User: The target is the bacterial RNA-binding protein KhpA.

Target sequence: MKELLTYVAQNLVEHSEAVSVTESHTDGETVLELRVAPEDMGKVIGRQGRIAKEIRTLMRSVAQRKGTRVSVEIVD

Starting nanobody: QLQLVESGGGLVQAGGSMRLSCAASRNIIDYLMGWHRQAPGKQRELVAKIYRGIILYADSVKGRFTISRDNTKNTVYLQMNSLKVEDTAVYYCAALDFFEKQTYWGQGTQVTVSS

Structure prediction before any mutation:
């Protein structure tokens, strides 16, 4: 799931080289922390968080197919 | 296998407008859809891409081109306004499957902008 989120973010931003994802596991949940260039933050969050919601919907769909739980955090 | 068919290309005068369509053989909601173009002797370049509510344009077309999609018709559009001779190229529809990391391409439609 980490590689997929990285790939998705890289395809949605201008500075793909600044994209990084950190994975951790807590209580059967996979936590993915997404970092992008400061000037790309608006692209991945979107107006009123709408883009972030779409990204989370995609990752939840993937996690459900694998029988796992995921959360995505977009960090500064 | 996803199939893509472009239409709407042709000859147009500089300053004019043209709308391209890309019909997909199945639902496109989960694909990153895009338009690319290739002028003779040049590398294929991104023009615009759309994924759900995310839209990105190449700098050379910002403010002149608009990408949109109609999921009920499995179709992606490219509205091209204020066309320039430099926009002359074969335009290709693309669909990226994030799960498969597979890109599907149409056969392309020629756009020729005359001065």
């Amino acid at each position: 799931m980490k590689e997929l989120l990285t790939y998705v973010a890289q395809n949605l931003v201008e500075h793909s080289e600044a994209v990084s994802v950190t994975e951790s596991h807590t209580d059967g949940e996979t936590v993915l922390e997404l970092r992008v260039a400061p000037e790309d933050m608006g692209k991945v969050i979107g107006r009123q968080g709408r883009i972030a919601k779409e990204i989370r919907t995609l990752m939840r769909s993937v996690a459900q197919r694998k029988g796992t739980r995921v959360s995505v955090e977009i960090v500064d | 296998q996803l199939q893509l068919v472009e239409s709407g290309g042709g000859l147009v005068q500089a300053g004019g407008s043209m709308r391209l369509s890309c019909a997909a053989s199945r639902n496109i909601i989960d694909y990153l859809m895009g338009w690319h173009r290739q002028a003779p002797g040049k590398q294929r370049e991104l023009v615009a891409k759309i994924y759900r509510g995310i839209i990105l344009y190449a700098d050379s077309v910002k403010g002149r081109f608009t990408i949109s999609r109609d999921n009920t018709k499995n179709t992606v559009y490219l509205q091209m306004n204020s066309l320039k001779v430099e926009d002359t190229a074969v335009y290709y529809c693309a669909a990226l499957d994030f799960f498969e990391k597979q890109t599907y391409w149409g056969q392309g439609t020629q756009v020729t902008v005359s001065s």

Expert: All structures and effects on binding described here are computed predictions, not laboratory measurements.

User: With each chain numbered sequentially, the first step is Ile54Phe in the binder's CDR2. What happens?

Expert: Ile54Phe comes out about level in the prediction, so the starting design remains the incumbent. The ring rests against target Leu12 and Ile51, just as isoleucine does. Binder Phe99 also gains contact with target Leu4 and Leu58, to no evident advantage.

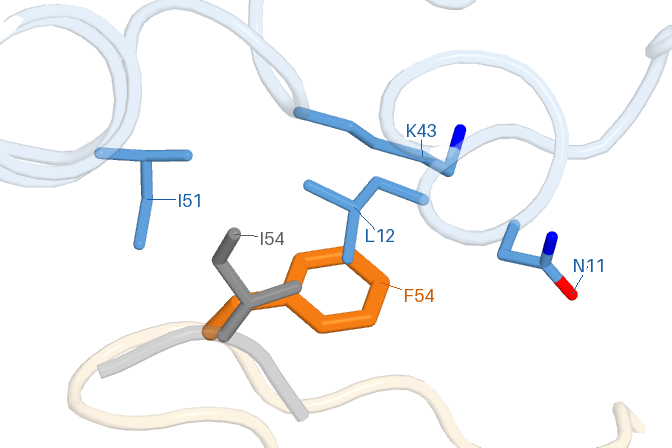
Ile54Phe, with the old side chain gray, the new one orange, and target Asn11, Leu12, Lys43 and Ile51 blue. Dashes in these pictures mark polar contacts in a single prediction; some don't hold up in repeat predictions, and the text doesn't count them.

User: What about Leu32Glu in CDR1?

Expert: Leu32Glu is predicted to impair binding severely and is dropped. Leucine lies against target Asn11, whereas the variant cannot be placed reliably. The cost of partly burying a charge may be responsible.

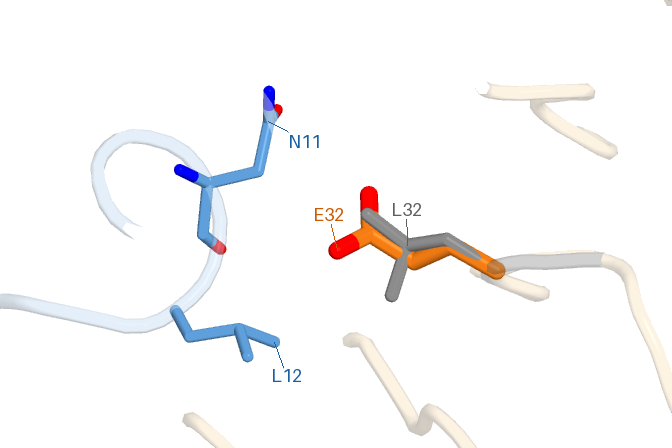
Leu32Glu, overlaid on the incumbent's pose, with target Asn11 and Leu12.

User: And Arg52Asp in CDR2?

Expert: Arg52Asp is far inferior by the score. Arginine lies against target Glu54 and forms a salt bridge with it, while aspartate leaves no dependable pose. A short, acidic side chain probably loses that packing and repels the glutamate.

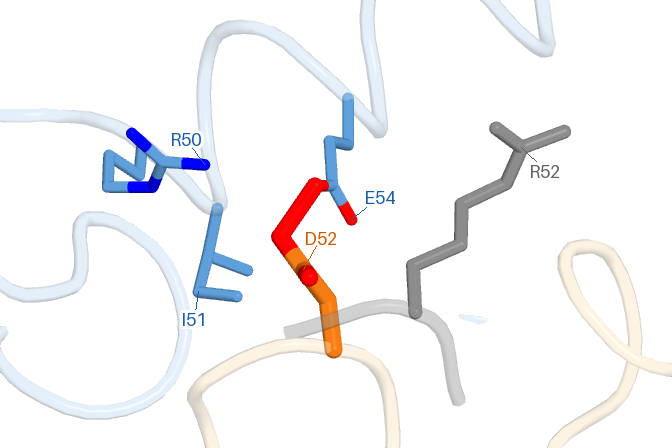
Arg52Asp beside target Arg50, Ile51 and Glu54.

User: How do Gly53Thr and Ile54Leu fare together in CDR2?

Expert: The pair is predicted to improve binding and gives a new incumbent. Binder position 53 only grazes target Ile51, before and after. Leu54 keeps the contacts with target Leu12 and Ile51 and adds Lys43. Its different branching may suit this patch, but neither mutation is tried alone, so the credit cannot be divided.

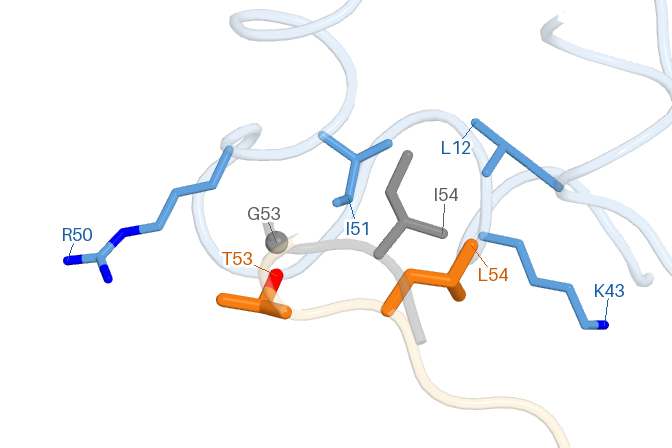
Gly53Thr and Ile54Leu with target Leu12, Lys43, Arg50 and Ile51.

User: What does Arg52Asp do on this background?

Expert: It again comes out far behind in the prediction. The incumbent's arginine still pairs with target Glu54, and the variant has no convincing placement, so the neighboring mutations do not rescue aspartate.

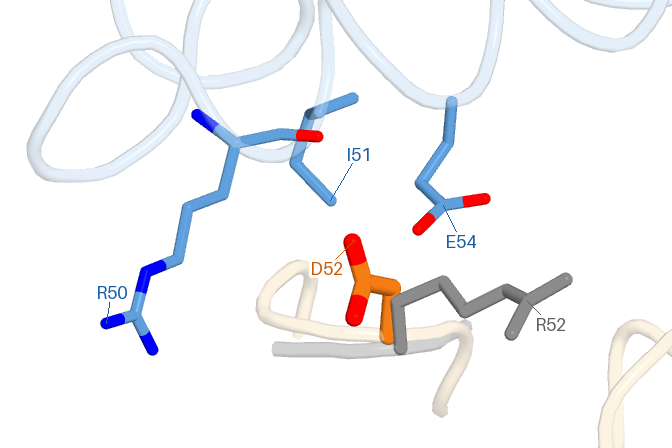
Arg52Asp, overlaid on the incumbent's pose, near target Arg50, Ile51 and Glu54.

User: The next step is Lys101Asn in CDR3. How does it compare?

Expert: Lys101Asn is markedly inferior by the score, and lysine stays. Both residues lean on target Tyr7, and asparagine even adds a hydrogen bond to it, so the contacts do not explain the loss. Possibly lysine's longer hydrocarbon stretch suits the aromatic ring better than a short amide does.

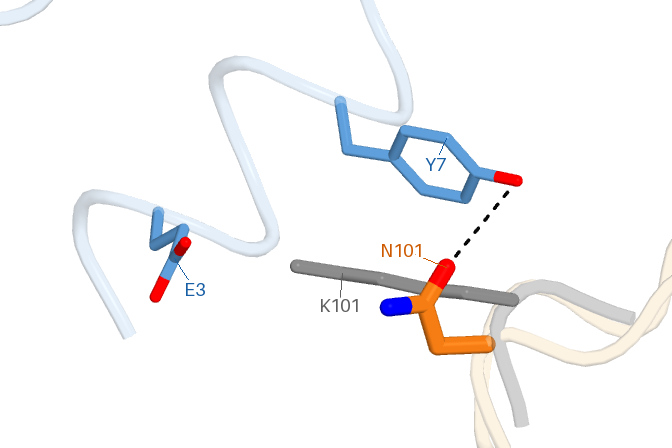
Lys101Asn with target Glu3 and Tyr7.

User: And Thr103Trp, also in CDR3?

Expert: Thr103Trp leaves predicted binding essentially unchanged and is not kept. Threonine has no consistent contact with the target, and the much larger tryptophan only brushes its Tyr7 and Asn11.

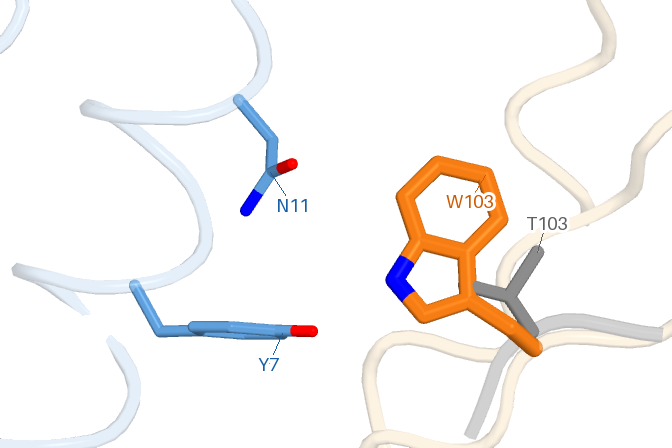
Thr103Trp near target Tyr7 and Asn11.

User: What happens with Lys101Leu?

Expert: Lys101Leu comes out ahead in the prediction and joins the incumbent. Leucine retains the contact with target Tyr7 and reaches Leu4 on the same helix. Elsewhere, binder Phe98 gains target Leu58, binder Phe99 gains target Ser61, and binder Glu100 forms a salt bridge with target Arg65. Taken with the asparagine result, this suggests that position 101 benefits from nonpolar surface, which may help the whole loop settle.

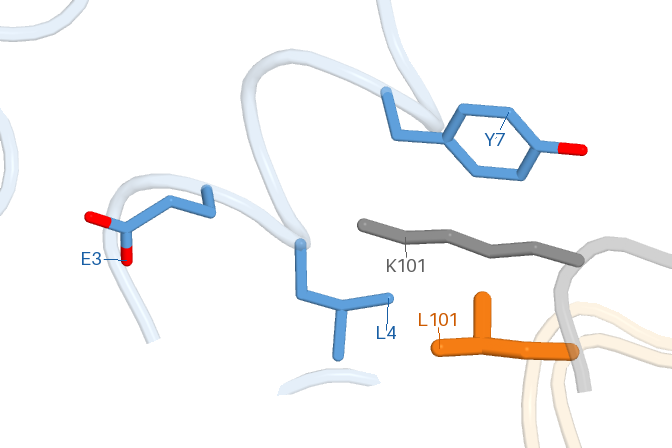
Lys101Leu with target Glu3, Leu4 and Tyr7.

User: How about Leu56Thr in CDR2 with Phe99Met in CDR3?

Expert: Together they are predicted to impair binding greatly, and both are discarded. Leu56 touches target Val13 and Lys43, whereas threonine makes no lasting contact. Methionine keeps the ring's contacts with target Leu58 and Val62 but loses Ser61 and Arg65. In the binder's framework, Lys62 loses its salt bridge to target Glu14, although binder Asp59 also stops crowding that like charge. Reduced packing at either mutated site could account for the decline.

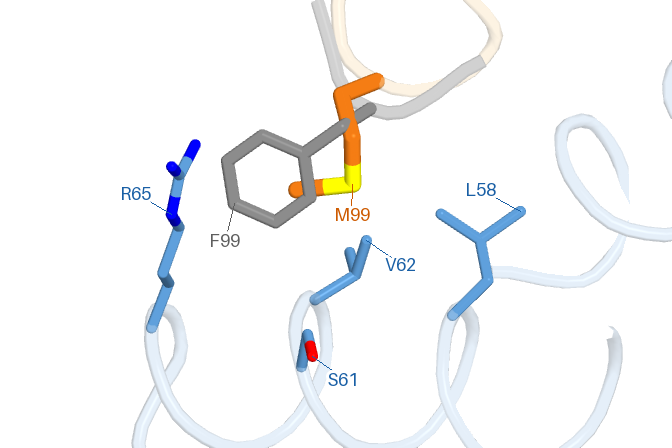
Phe99Met with target Leu58, Ser61, Val62 and Arg65.

User: What does Thr103Trp do now that the binder carries Leu101?

Expert: This time it is inferior by the score, so threonine remains. Where threonine has no regular partner, tryptophan makes a hydrogen bond to target Tyr7. However, binder Phe98 loses that same tyrosine, binder Tyr51 loses target Glu54, and the salt bridge from binder Lys62 to target Glu14 disappears. The bulky ring may earn its bond by disturbing the fit elsewhere.

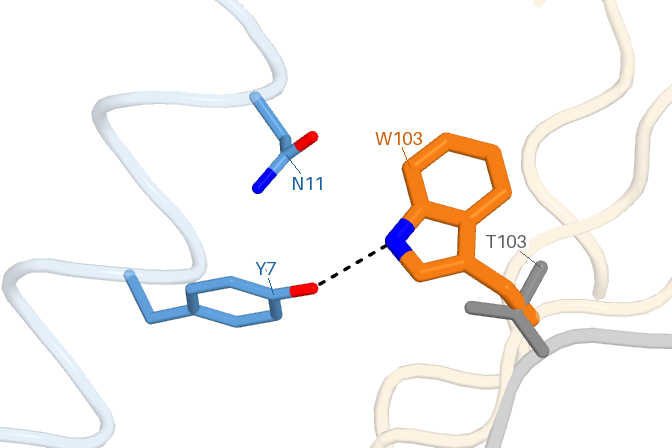
Thr103Trp beside target Tyr7 and Asn11.

User: And Arg52Asp on the present incumbent?

Expert: Arg52Asp once more falls far behind in the prediction. Here arginine contacts target Ile51 as well as pairing with Glu54, and aspartate yields no trustworthy complex.

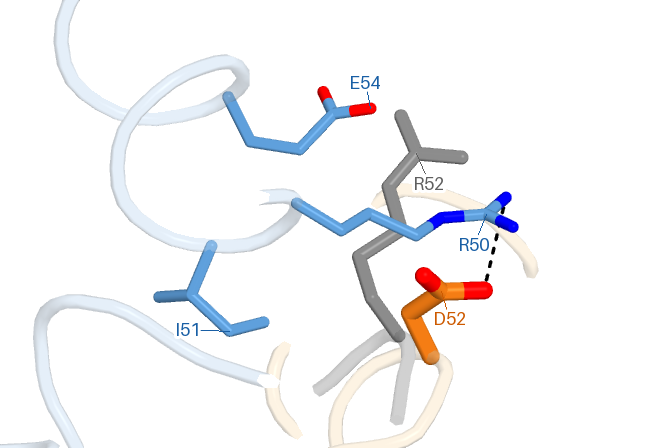
Arg52Asp with target Arg50, Ile51 and Glu54.

User: What if Arg52Asp is combined with Phe99Met?

Expert: The combination is far inferior by the score. It replaces the arginine at target Ile51 and Glu54 and the ring at target Leu58, Ser61, Val62 and Arg65, and no reliable pose emerges. Arg52Asp does that much alone, so this step says little about methionine.

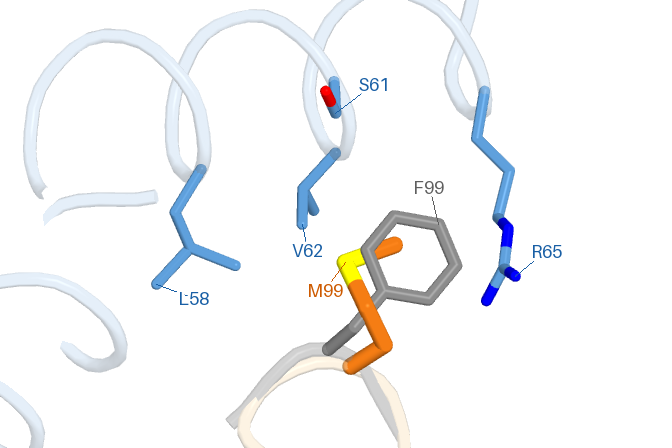
Phe99Met, overlaid on the incumbent's pose, with target Leu58, Ser61, Val62 and Arg65.

User: What about Arg52Phe?

Expert: Arg52Phe is predicted to improve binding greatly and is carried forward. Phenylalanine lies against target Glu54, giving up the salt bridge and the contact with Ile51. Binder Tyr51, Leu56 and Phe98 also lose target Glu54, Val13 and Leu12, respectively, so the contacts do not explain the gain. The salt bridge is evidently dispensable, and a rigid ring may cover this part of the helix at less cost than a flexible, strongly hydrated arginine.

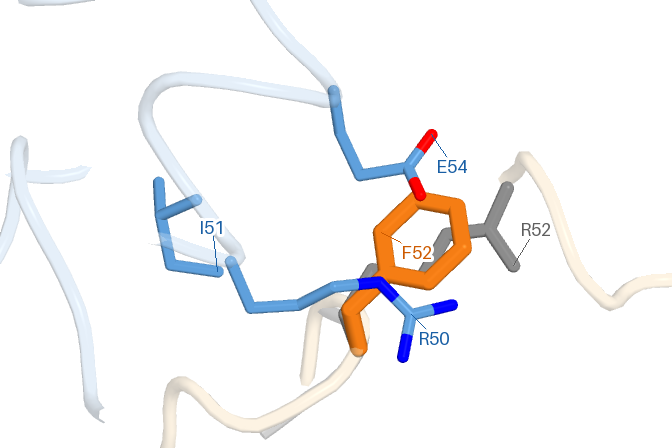
Arg52Phe beside target Arg50, Ile51 and Glu54.

User: How do Phe98Ile and Phe99Leu do together in CDR3?

Expert: They come out far behind in the prediction, and both rings stay. In the incumbent, Phe98 meets target Tyr7, Val8, Asn11 and Leu58. Binder Phe99 covers target Leu58, Ser61, Val62 and Arg65, with a backbone hydrogen bond to that arginine. The variant has no credible pose, perhaps because smaller aliphatic groups cannot fill the same space, though either mutation could be responsible.

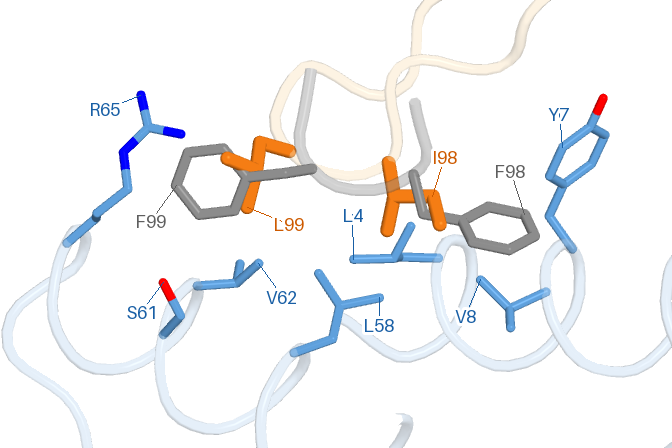
Phe98Ile and Phe99Leu with target Leu4, Tyr7, Val8, Leu58, Ser61, Val62 and Arg65.

User: And Leu32Tyr with Phe98Trp?

Expert: This pair is predicted to impair binding sharply and is set aside. Binder Leu32 and Phe98 both touch target Asn11, and with both enlarged the nanobody's placement becomes uncertain. Crowding is plausible, but it cannot be pinned on either mutation.

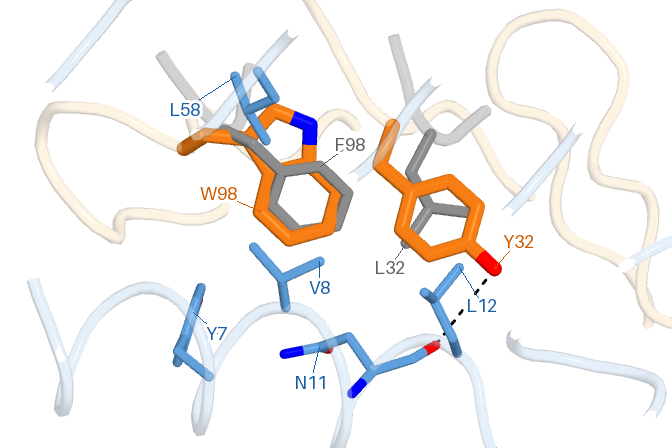
Leu32Tyr and Phe98Trp with target Tyr7, Val8, Asn11, Leu12 and Leu58.

User: What does Phe52Asn do?

Expert: Phe52Asn is far inferior by the score, so the incumbent stands. The ring that rests on target Glu54 is gone, and no dependable pose remains. Since asparagine is neutral, repulsion is probably not the whole story for aspartate either: both may be too short and polar.

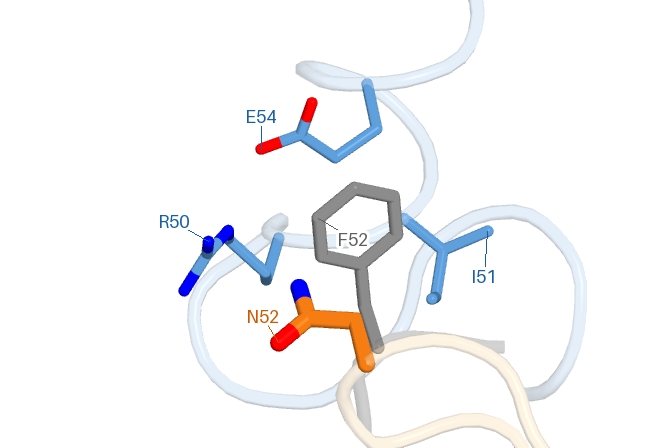
Phe52Asn, overlaid on the incumbent's pose, near target Arg50, Ile51 and Glu54.

User: Which design is best overall, and what does this target want from a binder?

Expert: The best carries Arg52Phe, Gly53Thr, Ile54Leu and Lys101Leu. It comes out far ahead of the start in the prediction, with a confidently modelled interface.

Final sequence: QLQLVESGGGLVQAGGSMRLSCAASRNIIDYLMGWHRQAPGKQRELVAKIYFTLILYADSVKGRFTISRDNTKNTVYLQMNSLKVEDTAVYYCAALDFFELQTYWGQGTQVTVSS

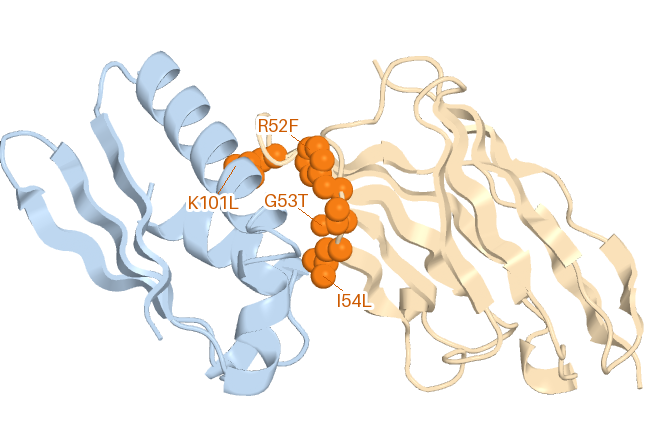
The final complex, with the target pale blue, the binder pale orange and the side chains that differ from the start as orange spheres.

The predictions favor mostly hydrophobic side chains laid against KhpA's helices. In CDR3, that means Phe98 spanning target Tyr7 and Leu58, Phe99 along the helix from target Leu58 to Arg65, and leucines at 96 and 101 against target Tyr7. Binder Glu100 adds a salt bridge to target Arg65.

In CDR2, they favor an aromatic ring at 52 against target Glu54, plus the pairing of Thr53, which ends up against target Arg47 and Arg50, with Leu54 on target Leu12, Lys43 and Ile51. The binder also keeps Leu56 against target Lys43 and Leu32 against target Asn11, whose backbone accepts a hydrogen bond from binder Lys49.

They disfavor short polar residues at binder positions 52 and 101 and glutamate at 32, while tryptophan at 103 is neutral at best. Shrinking 98 and 99, enlarging 32 and 98, and combining Thr56 with Met99 are all disfavored, though only as pairs. Polar contacts alone are a poor guide here, since new hydrogen bonds to target Tyr7 accompany weaker predicted binding, while trading the salt bridge at binder position 52 for a ring brings a large predicted gain.